Interviewer: The target is the large ribosomal subunit protein uL30 from Candidatus Altarchaeales, or possibly one domain of it, and the binder is a 92-residue minibinder.

The target sequence: MKIAVVRVRGTINVDGRIKTTLDLLKIKYKNNCNVVELDDTYKGMINKVNSYVTYGPIDKETFKAMLLSRGEILSQNEKKDTRVEKINDETIKSLNPKFNSVDEFVGAFFENKAKLSDINFKLPFRLTPPTKGFERKGIKIPYTQGGALGNRKIAINDLLKRMI

The starting binder: GIRRTLRRIKRLIRRLKRDIGASDNEVIMNIMTRTIRKSRRGTTTNRRIRRRIRRVTNLINYIDKTKKLSRRGKRIVRRIKRLARRVLRLAQ

Predicted structure:
Amino acid sequence: MKIAVVRVRGTINVDGRIKTTLDLLKIKYKNNCNVVELDDTYKGMINKVNSYVTYGPIDKETFKAMLLSRGEILSQNEKKDTRVEKINDETIKSLNPKFNSVDEFVGAFFENKAKLSDINFKLPFRLTPPTKGFERKGIKIPYTQGGALGNRKIAINDLLKRMI
Amino acid sequence: GIRRTLRRIKRLIRRLKRDIGASDNEVIMNIMTRTIRKSRRGTTTNRRIRRRIRRVTNLINYIDKTKKLSRRGKRIVRRIKRLARRVLRLAQ
């Protein structure tokens, strides 16, 4: 199951273990997002940082939109300089000819037959603050209580669409 | 100017909803709404406007390539692309 984890709060005066866990999740800054295959290790990591993130199962449609809008890949030009490029069918094929399109990569990714590293993806997704903001009670209150934090289940997809 | 052209793009994207589906439409509409709001408030740069319009164009191009749009939908997409190019020129 693919989980999107979105960094909601900053880390001023935060426990070093929490900061280390956020770095391991590749969400060093506010509005960074990573997408992981949920396992026991990631469950533990997410639980440790639960007061700083919001998360839930991401669907293919939202992931594809996020790739096309916010995704960045590293490539080399003819002069061997590393460049940051946008994701589209052409750049994916150029980096990994195993994939002929964004749709093909997304399908393989959700089947665990591909990783973001297979296309030299530049982690994390750097998202914008959400259009119309986070939930009414703010970024320090759990989602179940009207705030922004923690497990929001499939509602993560609606949030991400406002951050792309 | 830039803001008038952005508003025209947003109106055309709204008209495209039934051609591209609610989910894709919502994503693109959010980008346009954010861009127009920041332009109106003077809290964005021409570089950022160009970046956002390129994101919209990338999404529109992918949809145009992968979905079988009606004649109406293709006409709207062409108009959006023309106005996007105008924004890029005006925001240099």
């Amino acid at each position: 199951m693919k989980i999107a984890v979105v960094r909601v709060r900053g880390t001023i005066n935060v426990d070093g273990r929490i900061k280390t866990t956020l770095d391991l999740l590749k969400i060093k800054y506010k509005n960074n997002c990573n997408v992981v295959e949920l396992d026991d290790t990631y469950k533990g990591m997410i639980n440790k940082v639960n007061s700083y993130v919001t998360y839930g199962p991401i669907d293919k449609e939202t992931f594809k939109a996020m790739l096309l809008s916010r995704g960045e890949i590293l490539s080399q030009n003819e002069k061997k300089d590393t460049r940051v490029e946008k994701i589209n069918d052409e750049t994916i094929k150029s980096l990994n000819p195993k994939f002929n399109s964004v749709d093909e990569f997304v399908g393989a990714f959700f089947e665990n037959k591909a990783k973001l590293s297979d296309i030299n993806f530049k982690l994390p997704f750097r998202l914008t603050p959400p259009t119309k903001g986070f939930e009414r009670k703010g970024i320090k209150i759990p989602y179940t209580q009207g705030g922004a934090l923690g497990n929001r289940k499939i509602a993560i997809n609606d949030l991400l669409k406002r951050m792309i | 100017g830039i803001r008038r052209t952005l508003r025209r793009i947003k109106r055309l994207i709204r008209r495209l909803k039934r051609d591209i589906g609610a989910s894709d439409n919502e994503v693109i509409m959010n980008i346009m709404t954010r861009t127009i709001r920041k332009s109106r408030r003077g809290t964005t740069t021409n570089r950022r406007i160009r970046r956002r319009i390129r994101r919209v164009t990338n999404l529109i191009n992918y949809i145009d390539k992968t979905k079988k749009l009606s004649r109406r939908g293709k006409r709207i997409v062409r108009r959006i692309k023309r106005l996007a190019r105008r924004v890029l020129r005006l925001a240099q």

Where do they meet?

Designer: The binder's second and third helices lie against target helices bearing Glu61 to Arg70 and Asp158 to Arg162, and against nearby loops that include Ile87, Thr131 and Ile164. Every structure and binding outcome here is a computed prediction, not a measurement. Each round is judged against the reference, the best design so far.

Interviewer: We begin with aspartate in place of the binder's Glu26, which grazes target Lys161. Could that cost the binder some of its grip?

Designer: Yes, the predicted grip loosens, and no reliable binding arrangement emerges. So faint an original contact doesn't explain the loss. The starting design remains the reference.

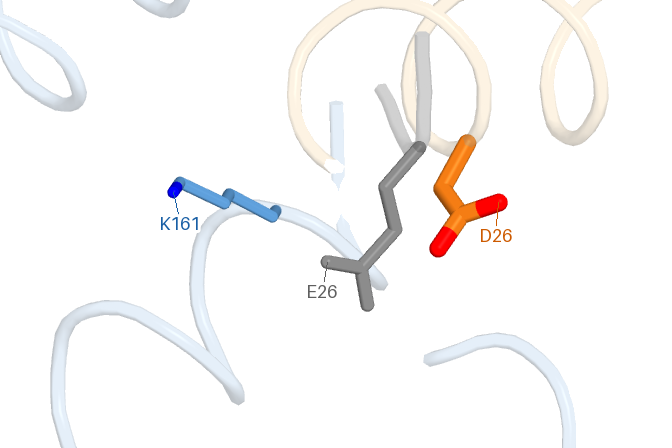
Aspartate in place of Glu26 near target Lys161, with the old side chain gray, the new one orange and the target blue. These views use one predicted model apiece and draw its polar contacts as dashes; the text goes by what most predictions agree on, which may be fewer bonds.

Interviewer: Binder Leu59 rests against target Leu68. With aspartate in its place, would binding suffer?

Designer: Yes, predicted binding suffers, and the binder's placement becomes uncertain. A charged group is probably costly to bury against leucine, so Leu59 stays.

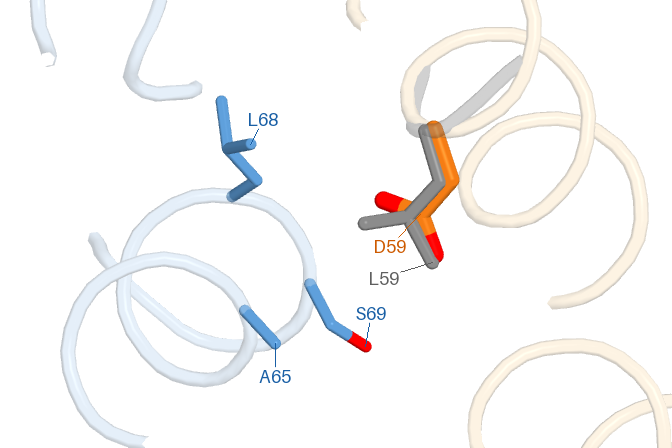
Aspartate in place of Leu59, overlaid on the earlier pose, with target Ala65, Leu68 and Ser69.

Interviewer: Binder Ile31 sits against target Ile164. Does valine in its place make a poorer binder?

Designer: Yes, a poorer one in the prediction, without a dependable pose. Valine is a carbon smaller and may fill that hydrophobic spot less well.

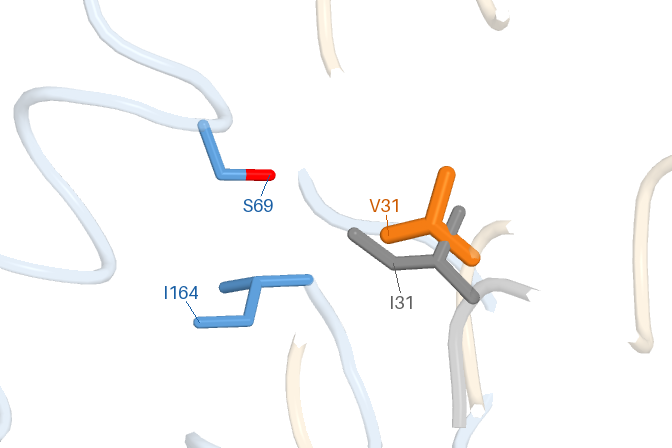
Valine in place of Ile31, with target Ser69 and Ile164.

Interviewer: Binder Asp24 lies near target Glu61, which is also negative. Could glutamate in its place weaken the hold?

Designer: Yes, the modelled hold weakens, and the binder's position is uncertain. The longer side chain may bring the repelling charges closer.

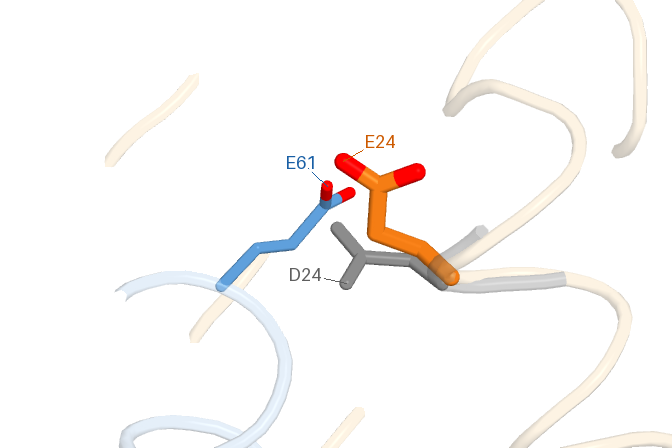
Glutamate in place of Asp24, overlaid on the earlier pose, with target Glu61.

Interviewer: Binder Asn58 hydrogen-bonds to the target backbone at Leu68 and Ile87. Would binding suffer with histidine in its place?

Designer: No, predicted binding improves greatly, and this becomes the reference. His58 keeps the bond to Ile87 and leans against target Lys86, so its ring probably adds packing while still supplying a polar partner. Elsewhere, binder Leu59 gains contact with target Ser69, and binder Asp24 no longer sits close to target Glu61. The binder's Val27 and Tyr62 lose contact with target Ala65 and Asp89, respectively.

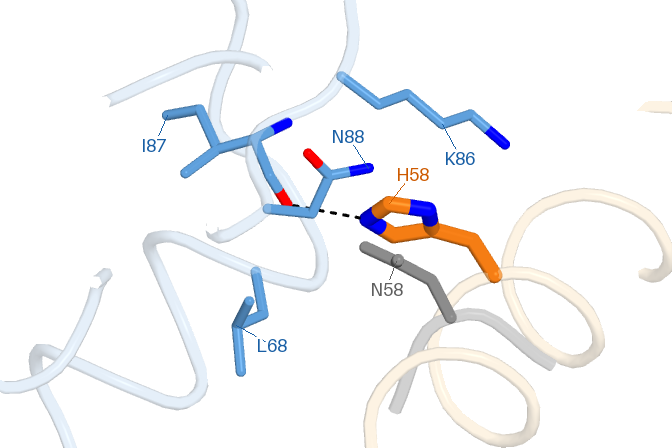
Histidine in place of Asn58, with target Leu68, Lys86, Ile87 and Asn88.

Interviewer: Binder Ser23 touches target Glu61 and hydrogen-bonds to it. Is the variant with threonine in its place a poorer binder?

Designer: No, it is predicted to bind better, and it becomes the reference. Thr23 keeps the same contacts, while binder Glu26 settles against target Lys161 and binder Lys65 forms a salt bridge with target Glu90. The added methyl may steady the local fit without sacrificing the hydroxyl.

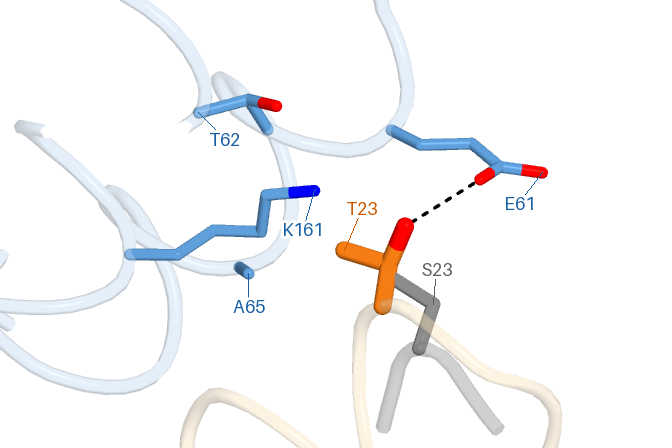
Threonine in place of Ser23, with target Glu61, Thr62, Ala65 and Lys161.

Interviewer: Binder Arg34 touches target Thr128 and hydrogen-bonds to Thr131 and the Arg162 backbone, though it lies near the target's positive Arg70. Could phenylalanine in its place cost some grip?

Designer: Yes, the predicted grip loosens sharply, and no convincing pose remains. Phenylalanine cannot make those hydrogen bonds, which probably outweigh any repulsion from Arg70.

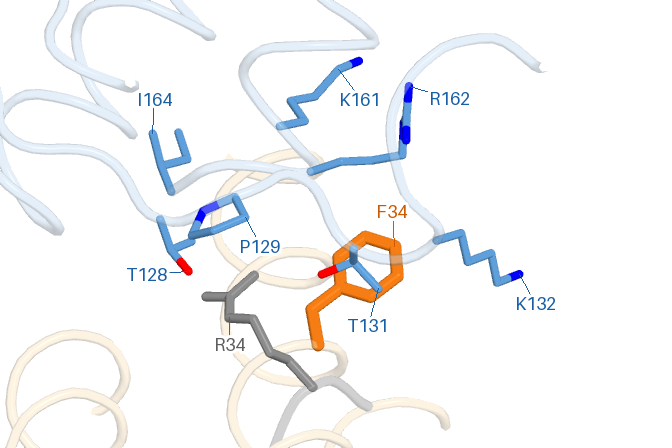
Phenylalanine in place of Arg34, overlaid on the earlier pose, with target residues including Thr128, Thr131 and Arg162.

Interviewer: Binder Asp24 now just brushes target Ala65. If serine takes its place, does binding suffer?

Designer: No, computed binding improves, and Ser24 joins His58 and Thr23 in the reference. It makes no lasting contact with the target, so contacts don't explain the gain. Since glutamate fares worse here, shedding negative charge in the neighbourhood of target Glu61 may help.

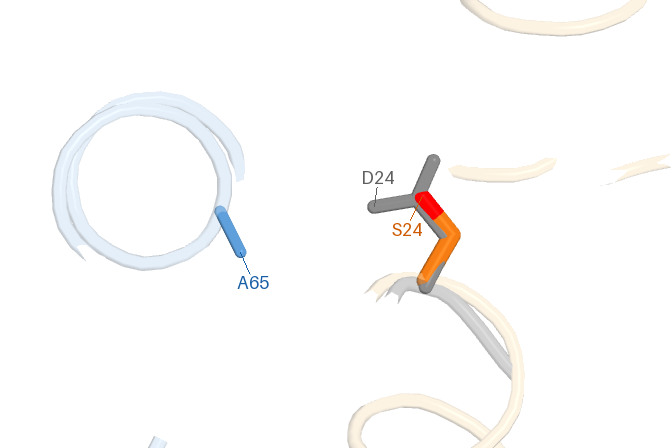
Serine in place of Asp24, with target Ala65.

Interviewer: Binder Leu59 now lies against target Leu68 and Ser69. Does asparagine in its place give a poorer binder?

Designer: Yes, a far poorer one by prediction. Asn59 hydrogen-bonds to Ser69, but the packing against Leu68 goes and the binder shifts. Although other contacts form, its Thr23 and Glu26 lose their packing with target Glu61 and Lys161. As with aspartate, a polar group seems a poor replacement for hydrophobic surface here.

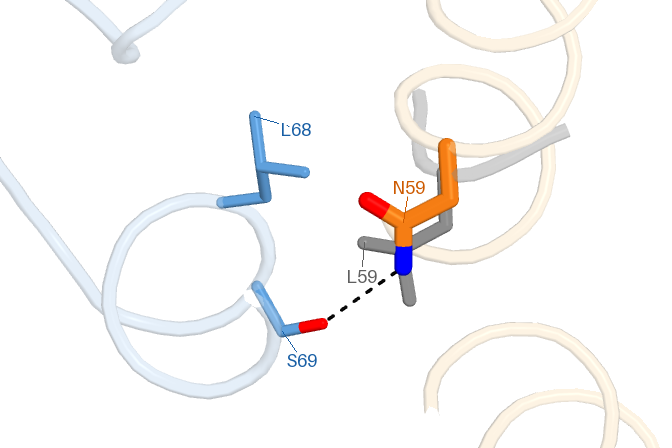
Asparagine in place of Leu59, with target Leu68 and Ser69.

Interviewer: In this reference, binder Ile31 only skims target Ser69 and Ile164. Could valine in its place loosen the grip now?

Designer: Yes, the modelled grip loosens again. Val31 retains only a faint touch on Ile164. Isoleucine's extra bulk may matter, though such light contacts are thin evidence.

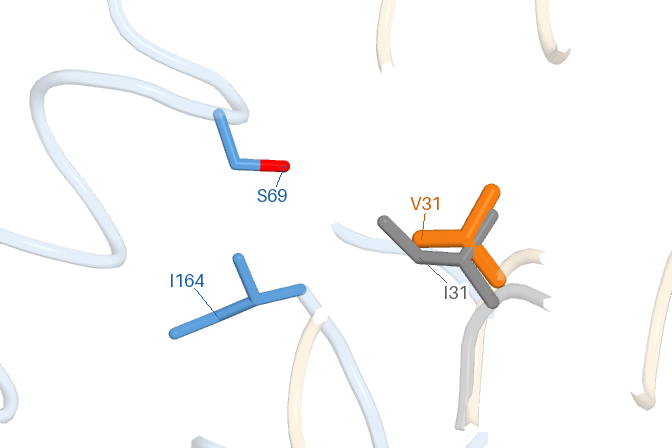
Valine in place of Ile31, with target Ser69 and Ile164.

Interviewer: Ala84, in the binder's fourth helix, has no stable contact with the target. Would binding suffer with leucine in its place?

Designer: No, it is expected to hold about steady. Leucine doesn't engage the target either, presumably because it lies away from the interface. The reference keeps alanine.

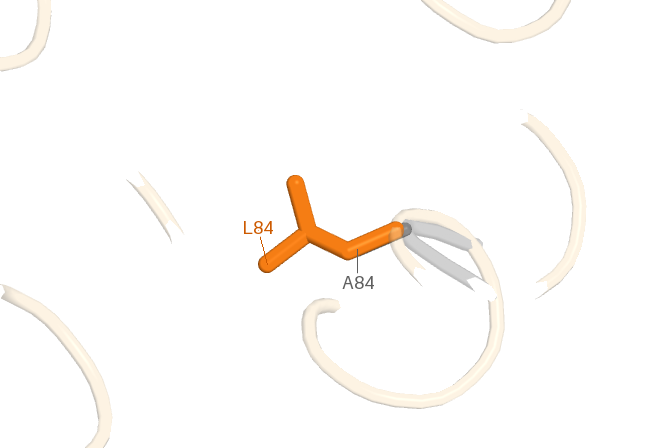
Leucine in place of Ala84, with no target residue near enough to draw.

Interviewer: Binder Arg34 still reaches target Thr128, Thr131 and the backbone of Arg162. Is the variant with valine in its place a poorer binder?

Designer: Yes, it is predicted to be much poorer. Val34 merely grazes Thr131, and both hydrogen bonds are gone. Binder Val27 and Ile28 pick up contacts, while Thr23 and Glu26 lose packing. With both a large and a small hydrophobic residue faring badly, this position seems to need arginine's reach and hydrogen-bond donors.

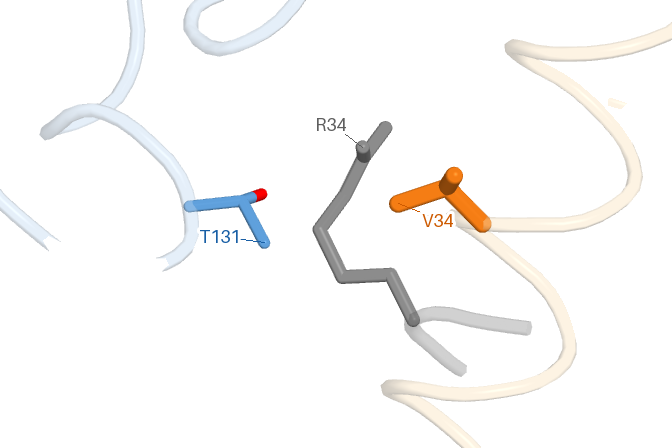
Valine in place of Arg34, with the earlier binder overlaid on the new pose beside target Thr131.

Interviewer: Binder Glu26 now lies along target Lys161 and forms a salt bridge with it, close to the target's negative Asp158. Could aspartate in its place cost some grip in this reference?

Designer: No, the predicted grip is about as before, so Glu26 stays. Asp26 scarcely reaches Lys161, but it is also clear of Asp158, so lost attraction and relieved repulsion may cancel. Binder Arg55 also ends up farther from target Lys86. The same substitution hurts the starting design, so its effect seems to depend on the surrounding interface.

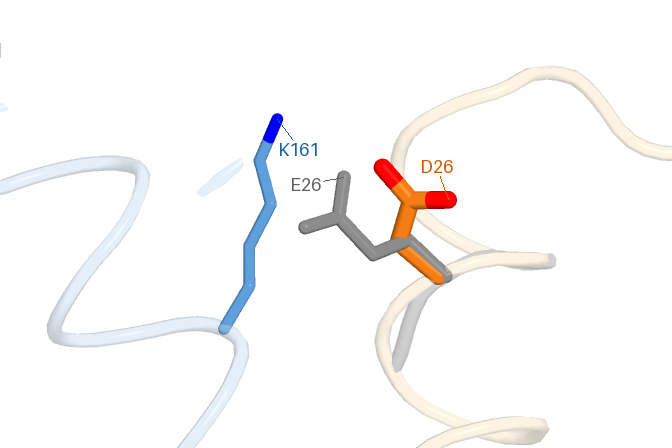
Aspartate in place of Glu26, with target Lys161.

Interviewer: Binder His58 leans on target Lys86 and now hydrogen-bonds to the backbone of both Leu68 and Ile87. If threonine takes its place, does binding suffer?

Designer: Yes, computed binding suffers badly. Thr58 only brushes Leu68 and Lys86 and makes neither backbone bond. Nearby, binder Tyr62 trades its contact with target Asn88 for a hydrogen bond to Asp89. Threonine is polar, but probably too short to reach the backbone groups that asparagine and histidine both find.

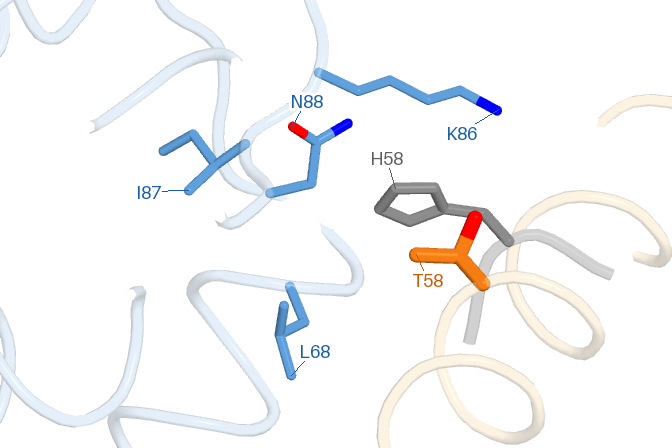
Threonine in place of His58, with target Leu68, Lys86, Ile87 and Asn88.

Interviewer: Binder Arg55 lies across target Ser69 and Arg70 and hydrogen-bonds to the Ser69 backbone, with the positive charges of Arg70 and Lys86 close by. Does leucine in its place make a poorer binder?

Designer: Yes, a far poorer one in the prediction, with no trustworthy placement on the target. Leucine removes the like charge, but it is shorter and its side chain cannot donate a hydrogen bond. As at position 34, arginine's contacts appear to be worth more than the repulsion costs.

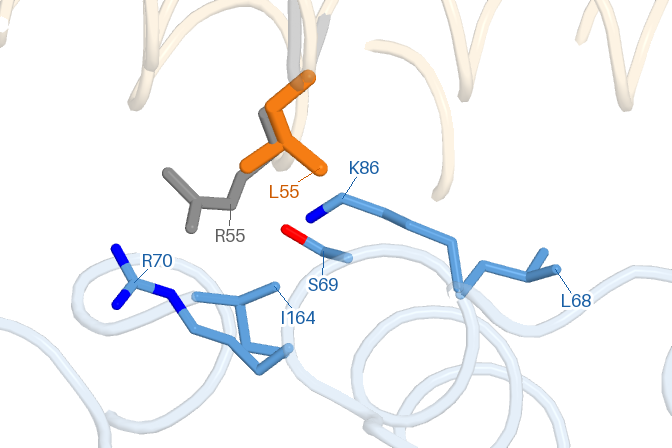
Leucine in place of Arg55, overlaid on the earlier pose, with target residues including Ser69, Arg70 and Lys86.

Interviewer: Binder Tyr62 nestles among target Lys64, Leu68, Asn88 and Val102, and hydrogen-bonds to Lys64. Could methionine in its place weaken the hold?

Designer: Yes, the modelled hold weakens greatly, and the pose is left in doubt. A flexible methionine probably cannot cover the same surface as the broad, flat ring, and it has no hydroxyl. This round doesn't separate those two losses.

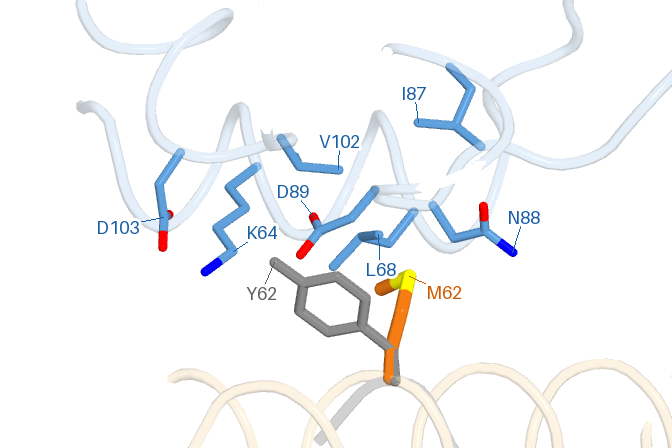
Methionine in place of Tyr62, overlaid on the earlier pose, with target residues including Lys64, Leu68, Asn88 and Val102.

Interviewer: Binder Glu26 still pairs with target Lys161, near Asp158. Would binding suffer with histidine in its place?

Designer: Yes, predicted binding suffers severely. His26 rests against Lys161 but makes no salt bridge, and binder Asn30 loses its hydrogen bond to that lysine's backbone. Aspartate also gives up the salt bridge in this reference at little cost, so that loss alone is an unlikely cause. Removing the negative charge altogether, or disturbing Asn30 with a bulkier ring, may be what matters.

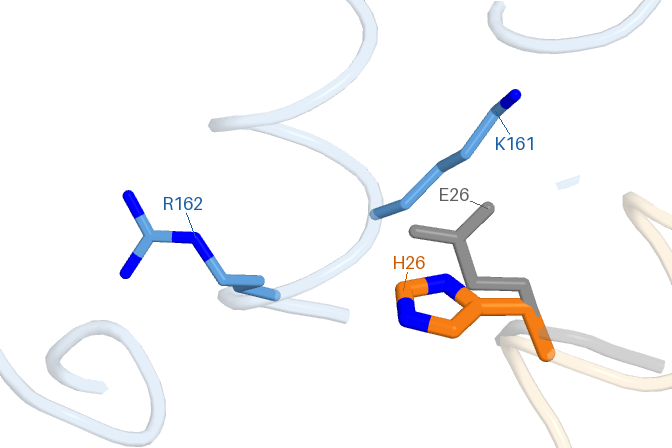
Histidine in place of Glu26, with target Lys161 and Arg162.

Interviewer: Binder Thr23 sits against target Glu61. Is the variant with glutamine in its place a poorer binder?

Designer: Yes, it is expected to be much poorer, and its arrangement on the target is unreliable. Serine and threonine both fit here, so glutamine may be too long for the space. Thr23 stays.

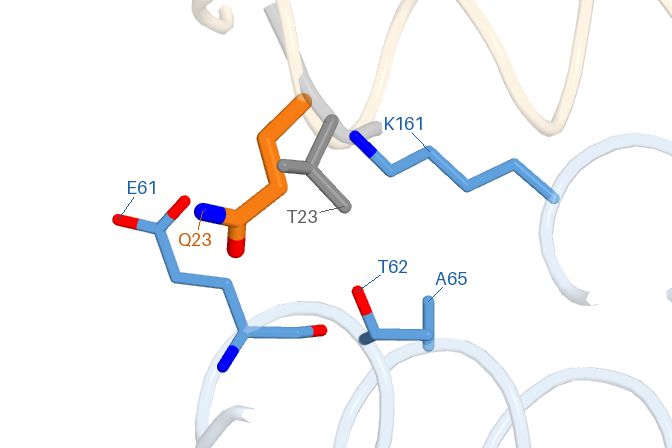
Glutamine in place of Thr23, overlaid on the earlier pose, with target Glu61, Thr62, Ala65 and Lys161.

Interviewer: Which design comes out best overall?

Designer: The one with histidine in place of Asn58, threonine in place of Ser23 and serine in place of Asp24. It is predicted to bind far better than the starting design, and its interface is modelled with confidence.

The final binder: GIRRTLRRIKRLIRRLKRDIGATSNEVIMNIMTRTIRKSRRGTTTNRRIRRRIRRVTHLINYIDKTKKLSRRGKRIVRRIKRLARRVLRLAQ

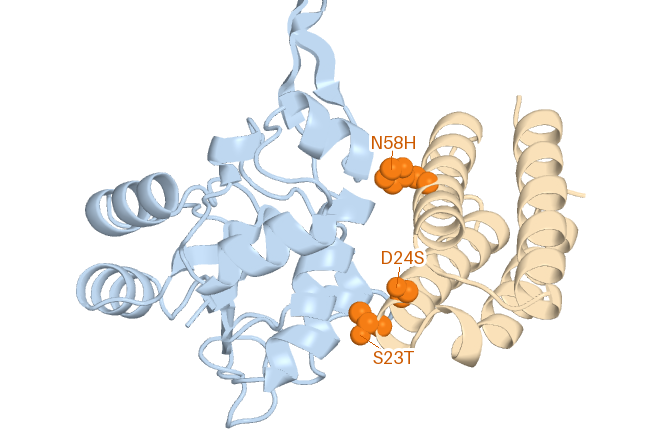
The whole final complex, with the target pale blue, the binder pale orange and the substituted Thr23, Ser24 and His58 side chains as orange spheres.

Interviewer: So what does this target want from a binder?

Designer: On the binder's third helix, the predictions favor a hydrophobic leucine at 59 and an aromatic tyrosine at 62, both against target Leu68. Beside them, they favor side chains that reach the target backbone: histidine at 58 for Leu68 and Ile87, and arginine at 55 for Ser69. Binder Lys65 adds a salt bridge to target Glu90, though no round tests it.

On the second helix, they favor arginine at 34, bonding to target Thr131 and the Arg162 backbone, and a compact threonine at 23 against target Glu61. Serine does better than an acid at 24, an acid suits 26 beside target Lys161, and isoleucine beats valine at 31. Binder Val27 and Asn30 also meet the target around Lys161, but are untested.

The predictions argue against aspartate or asparagine at 59, a short side chain at 58, a long one at 23, histidine at 26 and giving up the tyrosine at 62. They also argue against swapping either of those arginines for a hydrophobic residue, even though both sit near positive charges on the target.